# Fitting a helical minibinder to NusG

A loop phenylalanine, the second of an adjacent pair, stands out in this site on the transcription termination/antitermination protein NusG. Nearby lie hydrophobic strand residues, a helix bearing charged side chains and a loop containing glycines. A 73-residue minibinder meets this surface mainly through its second helix.

Target sequence: MYKSYKKRWYVLQAFSGFEGRIAQSIREHVKLKKMEKLFGEVMVPSEEVIEIKAGQRKKSEYKFFPGYVLIQMIMNESSWHLVRSIPRVLGFIGGTPDRPLPITDQEVNTIINKLKQVGDKPRPKTLFEPGETVRVNDGPFSDFNGIVEEVDYEKNRLKVSVSIFGRSTPVELDFSQVKKN

Starting binder sequence: SEEEEYAERQIEEKIREMEEKVEEAREFKRRNGNESKSGYIMLALDAFLAFMSILIRLLREELAEIRRRRRRQ

Predicted starting complex, target first:
Amino acid sequence: MYKSYKKRWYVLQAFSGFEGRIAQSIREHVKLKKMEKLFGEVMVPSEEVIEIKAGQRKKSEYKFFPGYVLIQMIMNESSWHLVRSIPRVLGFIGGTPDRPLPITDQEVNTIINKLKQVGDKPRPKTLFEPGETVRVNDGPFSDFNGIVEEVDYEKNRLKVSVSIFGRSTPVELDFSQVKKN
Amino acid sequence: SEEEEYAERQIEEKIREMEEKVEEAREFKRRNGNESKSGYIMLALDAFLAFMSILIRLLREELAEIRRRRRRQ
């Protein structure tokens, strides 16, 4: 019985910042060489994050997965060679350079599910900062604009100076009661 | 060989760096775990920790293979 036909997930190391180009190049080369039956998905699990540390806002590059690409493939000499021939691919991680170790199905499912949870949330550029303009979308001041004065991330509340007929009125709102303009 | 010894040190150093980042992220979560919300940042850190666990496992397996080869020599 032919056991080598199961697609498994592998981790590629690549130059940071080239992950998307590499994923696209792999898809193009697979199609060009008619090797679609040996390959599955190619996933780039990297995202930029603003680090919050010790009560101070510090921009850090918690690039979640900088320089890594996940690839689903049947591992054999021809598929291995195709991937290794892609520019800026440094190689597979784990095992030996010529016999890479796959990710377990449990590990893959865990990371895919967590990435879905991240993707289902509004991104950090929706984090509120003092001085930002917002629109109130719930409560008695609905449809008025305001300026964020204070943010309480522990309670998910904002102090907003709402402009009503040119007069500013301080109002305390929940994150869910405003939208960024 | 000297090549294998160099590779072993490089992998050990990379694992150490990753473990430091993991601990920093865990400490951040512990410090900020009192928040009543599951925010984008906390979910993103969970994804980061899960991926780092995979990478560290793969590197530890690679390190173990290098060490086995060196003992046979």

All structures and binding effects described here are computed rather than measured. Each mutant is made from, and compared with, the template, meaning the best design so far. Mutations are always in the binder.

## 1. Positions 43 and 51

What happens with phenylalanine in place of Leu43 and glutamine in place of Phe51?

Prediction: Computed binding goes down sharply, and the starting design remains the template. Phe51, midway along the second helix, rests against the target's Phe65, Tyr68, Leu70 and Ile111. Glutamine reaches the target's Pro45 but loses Tyr68 and Leu70. Phe43 keeps leucine's partners and adds the target's Val118. A polar amide in a hydrophobic patch is a plausible cause, though this mutant alone cannot separate the mutations.

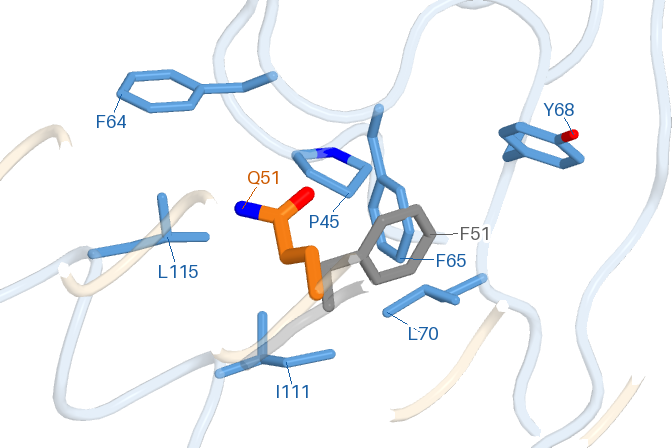
Glutamine in place of Phe51, with the old side chain gray, the new one orange and target residues, including Phe65, Tyr68 and Leu70, blue. Throughout, dashed lines are the polar contacts of just the one model drawn; the text counts only contacts that most of the models share.

## 2. Position 51

How does the binder fare with leucine in place of Phe51?

Prediction: Computed binding goes down, so Phe51 stays. Leucine still touches the target's Phe65 but lets go of Tyr68, Leu70 and Ile111. The binder's Glu62 also loses its hydrogen bond to the backbone of target Gly94. Hydrophobicity alone seems insufficient here, and the side chain probably needs reach as well.

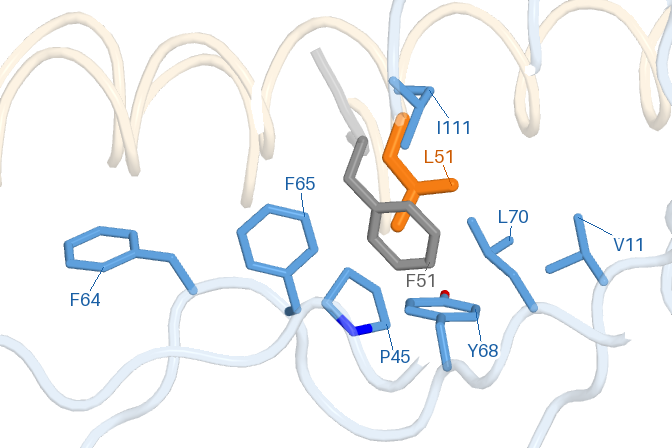
Leucine in place of Phe51, shown with the target's Phe65, Tyr68, Leu70 and Ile111.

## 3. Position 43

What does phenylalanine in place of Leu43 do by itself?

Prediction: Computed binding barely moves, and the template is unchanged. Early in the second helix, the ring lies against the target's Gln117 and Lys121, as leucine does, and adds Val118 to no evident benefit. This points to glutamine at position 51 as the main problem in the first mutant.

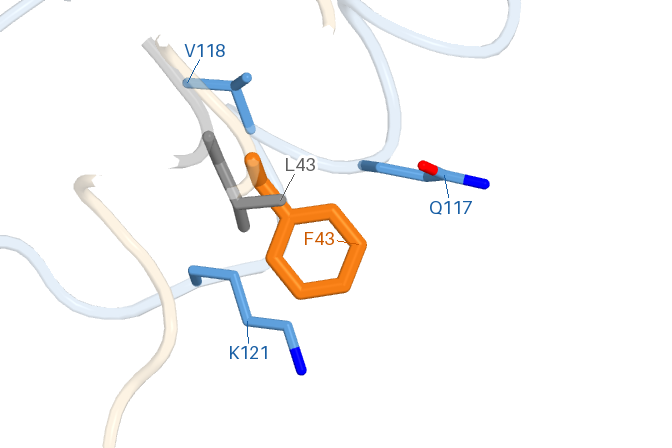
Phenylalanine in place of Leu43, beside the target's Gln117, Val118 and Lys121.

## 4. Position 35

What follows from aspartate in place of Glu35?

Prediction: Computed binding holds steady, and the mutation is not kept. Neither acidic side chain makes lasting contact with the target from this binder loop. Elsewhere, binder Leu43 gains target Val118, while binder Ser38 loses its backbone hydrogen bond to target Lys121.

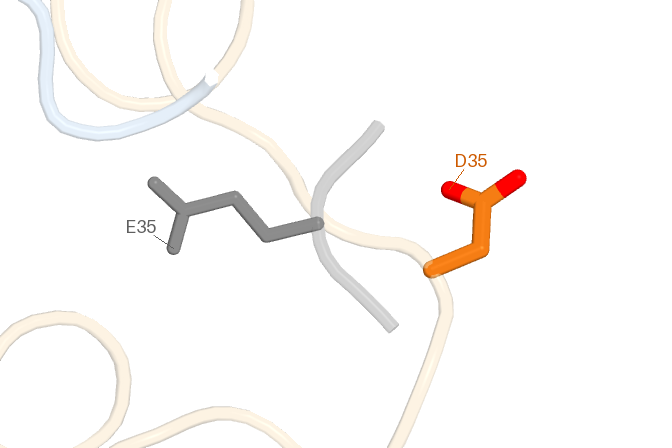
Aspartate in place of Glu35, with the old binder laid onto the new pose and no target residue near enough to draw.

## 5. Position 57

What is the effect of tyrosine in place of Arg57?

Prediction: Computed binding goes down, and the template keeps arginine. From the second helix, Arg57 lies against the target's Glu107 and forms a salt bridge with it. Tyrosine touches the target's Leu101 instead, and the binder shifts. The new packing apparently cannot make up for the lost charge pair.

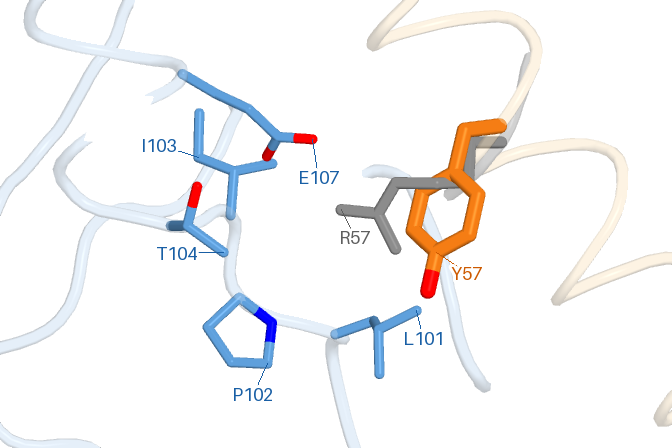
Tyrosine in place of Arg57, shown with the target's Leu101, Pro102 and Glu107.

## 6. Position 61

How does the design respond to asparagine in place of Glu61?

Prediction: Computed binding goes up, and this mutant becomes the template. Like glutamate, asparagine rests on the target's Leu101 from late in the second helix, but it also hydrogen-bonds to the backbone of target Gly95. The shorter, neutral amide can donate a hydrogen bond, which may suit this loop better than a carboxylate. The gain comes despite the loss of the backbone bond from binder Ser38 to target Lys121.

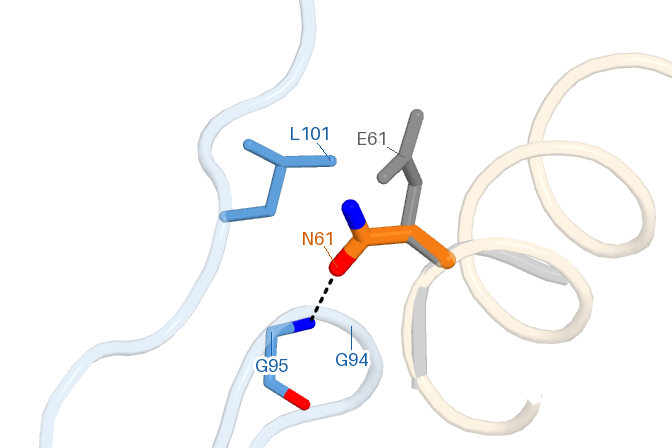
Asparagine in place of Glu61 near the target's Gly94, Gly95 and Leu101, with the old binder laid onto the new pose.

## 7. Position 58

What happens with phenylalanine in place of Leu58?

Prediction: Computed binding goes down steeply, so Leu58 stays. Both side chains meet the target's Val11, Ile93, Gly94 and Leu101, but with the ring the binder moves. Its Asn61 loses the bond to target Gly95, and its Leu59 leaves target Ile93, although a salt bridge forms between binder Asp46 and target Lys114. The ring is probably too bulky for this spot.

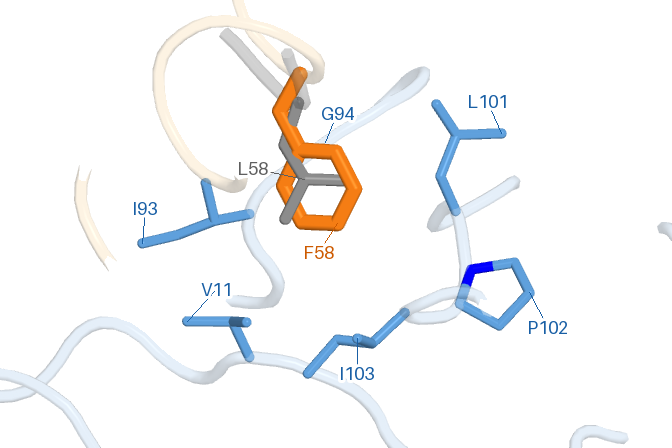
Phenylalanine in place of Leu58, among the target's Val11, Ile93, Gly94 and Leu101.

## 8. Positions 35 and 51

What comes of isoleucine in place of Glu35 together with asparagine in place of Phe51?

Prediction: The pair sends computed binding down, and neither mutation is kept. Asn51 hydrogen-bonds to the backbone of the target's Phe64 and still touches Phe65, but gives up Tyr68, Leu70 and Ile111. Ile35 finds target Tyr153, and the binder also gains contacts with target Ser60 and Tyr62. Lost packing at position 51 would fit the earlier mutants, though the cause is not isolated.

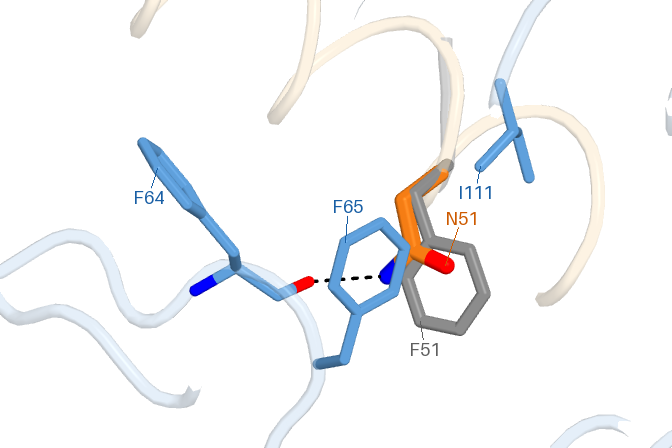
Asparagine in place of Phe51 near the target's Phe64, Phe65 and Ile111, with the old binder laid onto the new pose.

## 9. Positions 57 and 62

How does the binder fare with glutamine in place of Arg57 and tyrosine in place of Glu62?

Prediction: Computed binding goes far down, leaving the template as it is. Gln57 has no lasting target contact, whereas arginine bonds to the target's Glu107 and the backbone of Pro102. Tyrosine lies along the target's Gly94, Gly95 and Thr96 but lacks glutamate's hydrogen bond to Gly94. The binder shifts, and its Asn61 disengages too. Losing this polar network probably explains the drop, but each mutation's share is unknown.

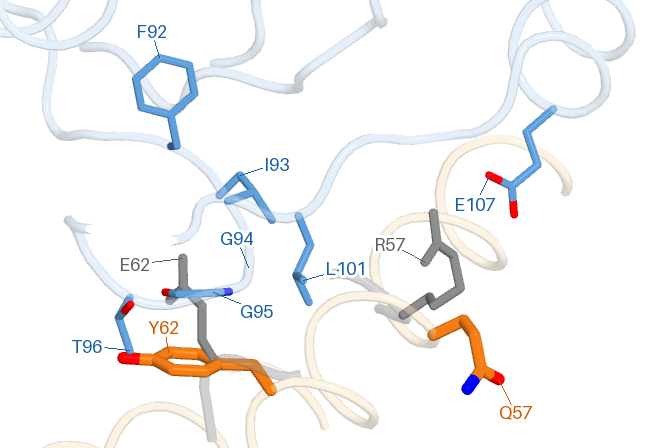
Glutamine in place of Arg57 and tyrosine in place of Glu62, with the target's Gly94, Gly95, Thr96 and Glu107.

## 10. Position 55

What does methionine in place of Leu55 do?

Prediction: There is little change in computed binding, and Leu55 stays. Methionine keeps the contact with target Tyr68 and extends to Ile93. Meanwhile, binder Leu59 loses target Ile93 and binder Phe51 loses target Ile111, so packing seems merely to be redistributed.

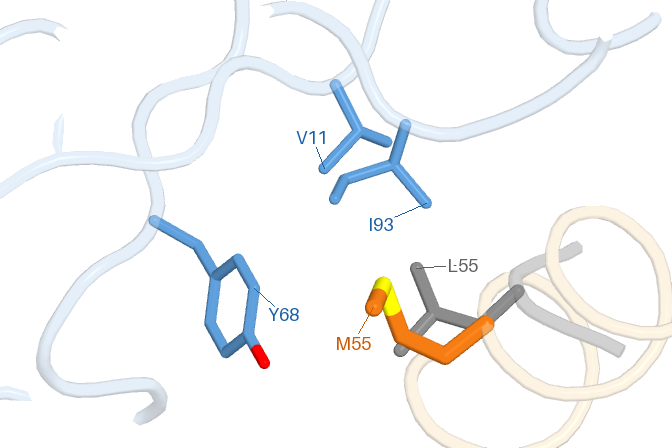
Methionine in place of Leu55, near the target's Val11, Tyr68 and Ile93.

## 11. Position 59

What is the effect of tryptophan in place of Leu59?

Prediction: Computed binding stays about level, and the mutation is set aside. Tryptophan retains leucine's contact with the target's Ile93, touches Gln13 and hydrogen-bonds to Tyr68. There appears to be room for a large ring, but the contacts do not explain why it brings no gain.

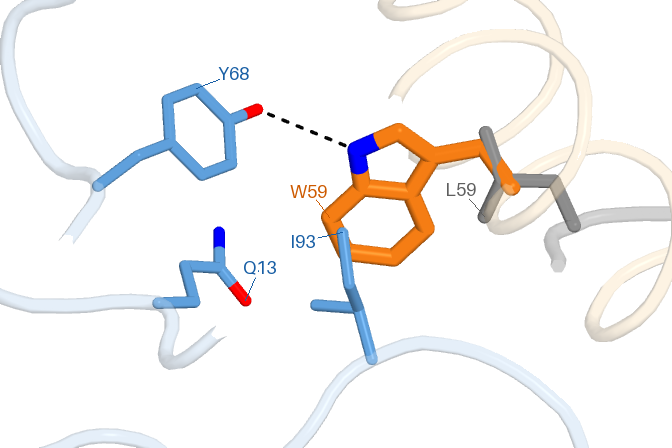
Tryptophan in place of Leu59, beside the target's Gln13, Tyr68 and Ile93.

## 12. Position 54

What follows from leucine in place of Ile54?

Prediction: Computed binding is essentially unchanged, so Ile54 remains. From the middle of the second helix, both isomers sit against the target's Ile103, Glu107 and Ile111. Their different branching seems to matter little.

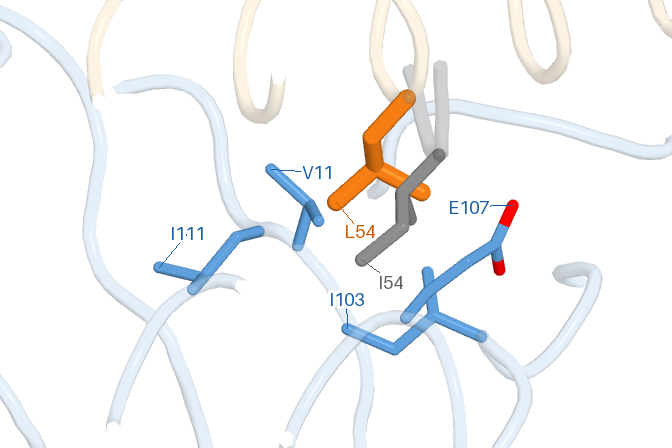
Leucine in place of Ile54, with the target's Ile103, Glu107 and Ile111.

## 13. Positions 43 and 69

What happens with glutamate in place of Leu43 and glycine in place of Arg69?

Prediction: The pair leaves computed binding about the same and is not carried forward. Glu43 keeps the target's Gln117 and Lys121 as neighbors and adds Val118. Near the binder's end, glycine removes only a glancing contact with target Thr96. Both positions look tolerant, although opposing effects could cancel.

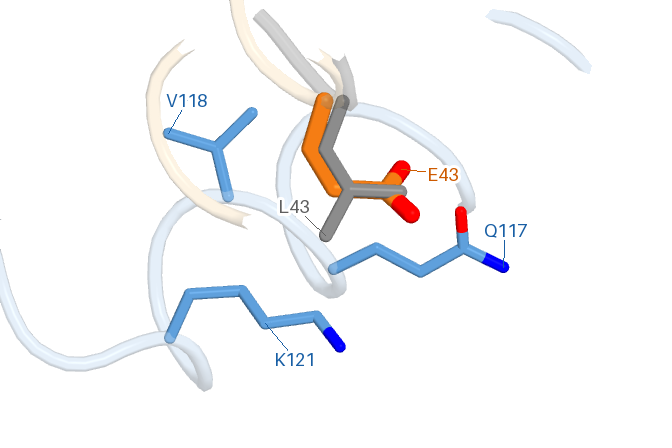
Glutamate in place of Leu43, beside the target's Gln117, Val118 and Lys121.

## 14. Position 54

How does the design respond to histidine in place of Ile54?

Prediction: Computed binding goes down sharply, and the template keeps isoleucine. Ile54 nestles against the target's Ile103, Glu107 and Ile111, but the mutant cannot be placed reliably on the target, so its contacts are unknown. A rigid, polar ring may fit this space poorly.

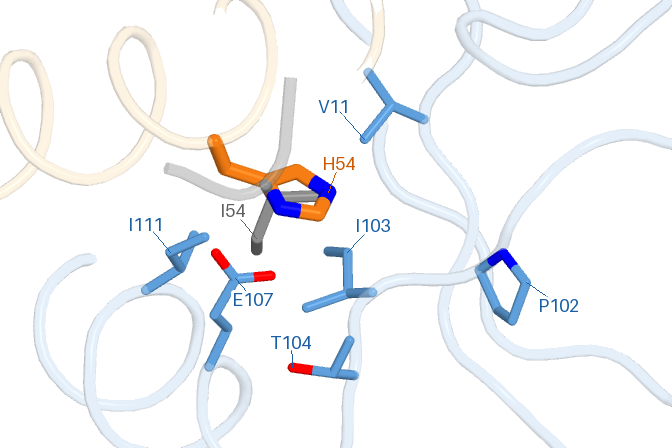
Histidine in place of Ile54, shown with the target's Val11, Ile103, Glu107 and Ile111.

## 15. Positions 44 and 47

What comes of lysine in place of Ala44 and leucine in place of Ala47?

Prediction: Computed binding goes up, and both mutations join Asn61 in the template. Early in the second helix, Ala44 only grazes target Val118, and Ala47 touches target Lys114. With the binder in a shifted position, Lys44 forms a salt bridge with the target's Glu47 and lies against Phe64 and Val118. Leu47 reaches the target's Phe64, Phe65, Ile111, Lys114 and Leu115. Charge pairing and fuller hydrophobic packing may both help, but neither mutation is tested alone.

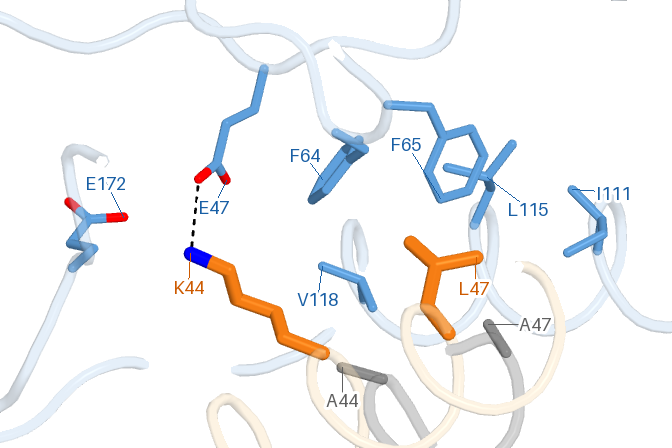
Lysine in place of Ala44 and leucine in place of Ala47, with the target's Glu47, Phe64, Phe65, Ile111 and Leu115.

## 16. Positions 51 and 54

How does the binder fare with methionine in place of Phe51 and threonine in place of Ile54?

Prediction: Computed binding hardly changes, and the template stands. Phe51 now touches the target's Phe65 and Tyr68, and methionine keeps both while adding Leu70. Thr54 retains the target's Ile103 and Glu107 but loses Ile111. Long, nonpolar methionine plausibly stands in for the ring, though a gain at one position could mask a loss at the other.

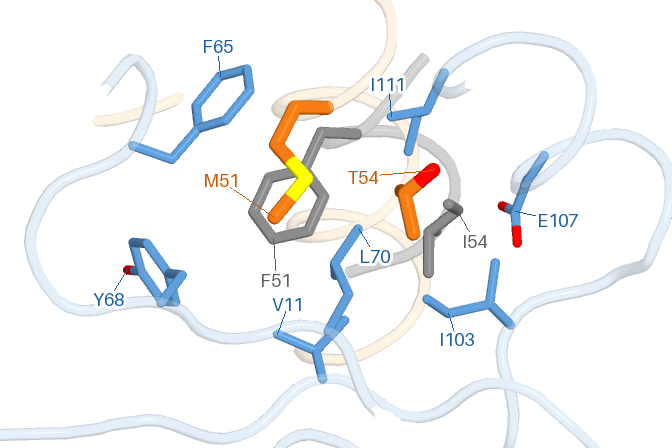
Methionine in place of Phe51 and threonine in place of Ile54, with the target's Phe65, Tyr68, Leu70, Ile103 and Ile111.

## 17. Positions 45 and 46

What is the effect of alanine in place of Leu45 and lysine in place of Asp46?

Prediction: Computed binding remains much the same, and neither mutation is adopted. Position 45 makes no lasting target contact with either side chain. Position 46 touches target Lys114 whether acidic or basic, which suggests that its charge matters little.

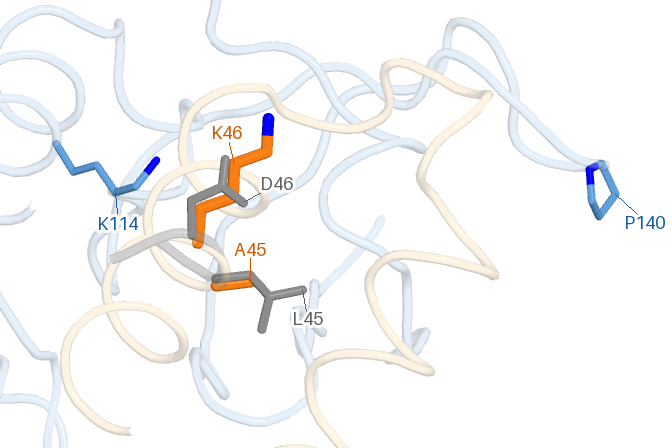
Alanine in place of Leu45 and lysine in place of Asp46, with the target's Lys114 and Pro140.

## The resulting design

The best design is mutant 15, which carries lysine in place of Ala44, leucine in place of Ala47 and asparagine in place of Glu61. Its computed binding is far above that of the starting design, and its interface is predicted with confidence.

Final binder sequence: SEEEEYAERQIEEKIREMEEKVEEAREFKRRNGNESKSGYIMLKLDLFLAFMSILIRLLRNELAEIRRRRRRQ

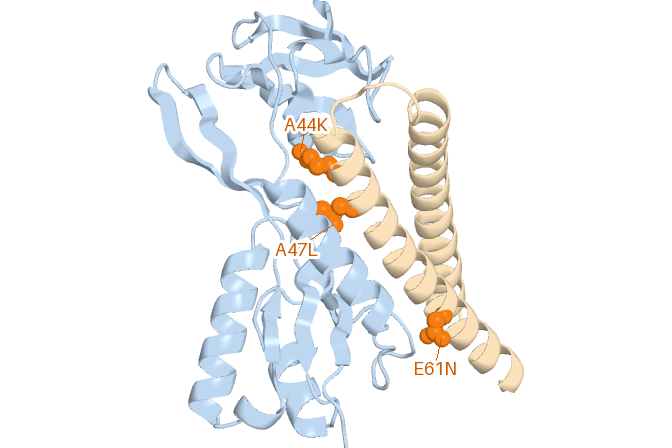
The whole final complex, with the target pale blue, the binder pale orange and the side chains that differ from the start as orange spheres.

## What NusG wants from a binder

The predictions favor a helix with a closely fitted hydrophobic face. Binder position 51 calls for a long nonpolar side chain that reaches the target's Phe65 and Tyr68: phenylalanine, or perhaps methionine. Isoleucine or leucine suits position 54, and leucine suits 58. Leucine at 47 and lysine at 44 are favored as a pair, covering the target's loop phenylalanines and pairing with its Glu47.

Further along the helix, the favored contacts are polar: binder Arg57 with target Glu107, and binder Asn61 and Glu62 with the backbone of target Gly95 and Gly94, respectively. Glu62 is never varied alone, so its importance is less certain. At the other end, binder Tyr40 hydrogen-bonds to the target's Glu47 and Arg123 but is untested.

The predictions argue against shorter or polar side chains at binder position 51, histidine at 54, phenylalanine at 58 and giving up arginine at 57. Positions 43, 45, 46, 55, 59 and 69 tolerate the mutations tried, but even where these add contacts, computed binding does not go up.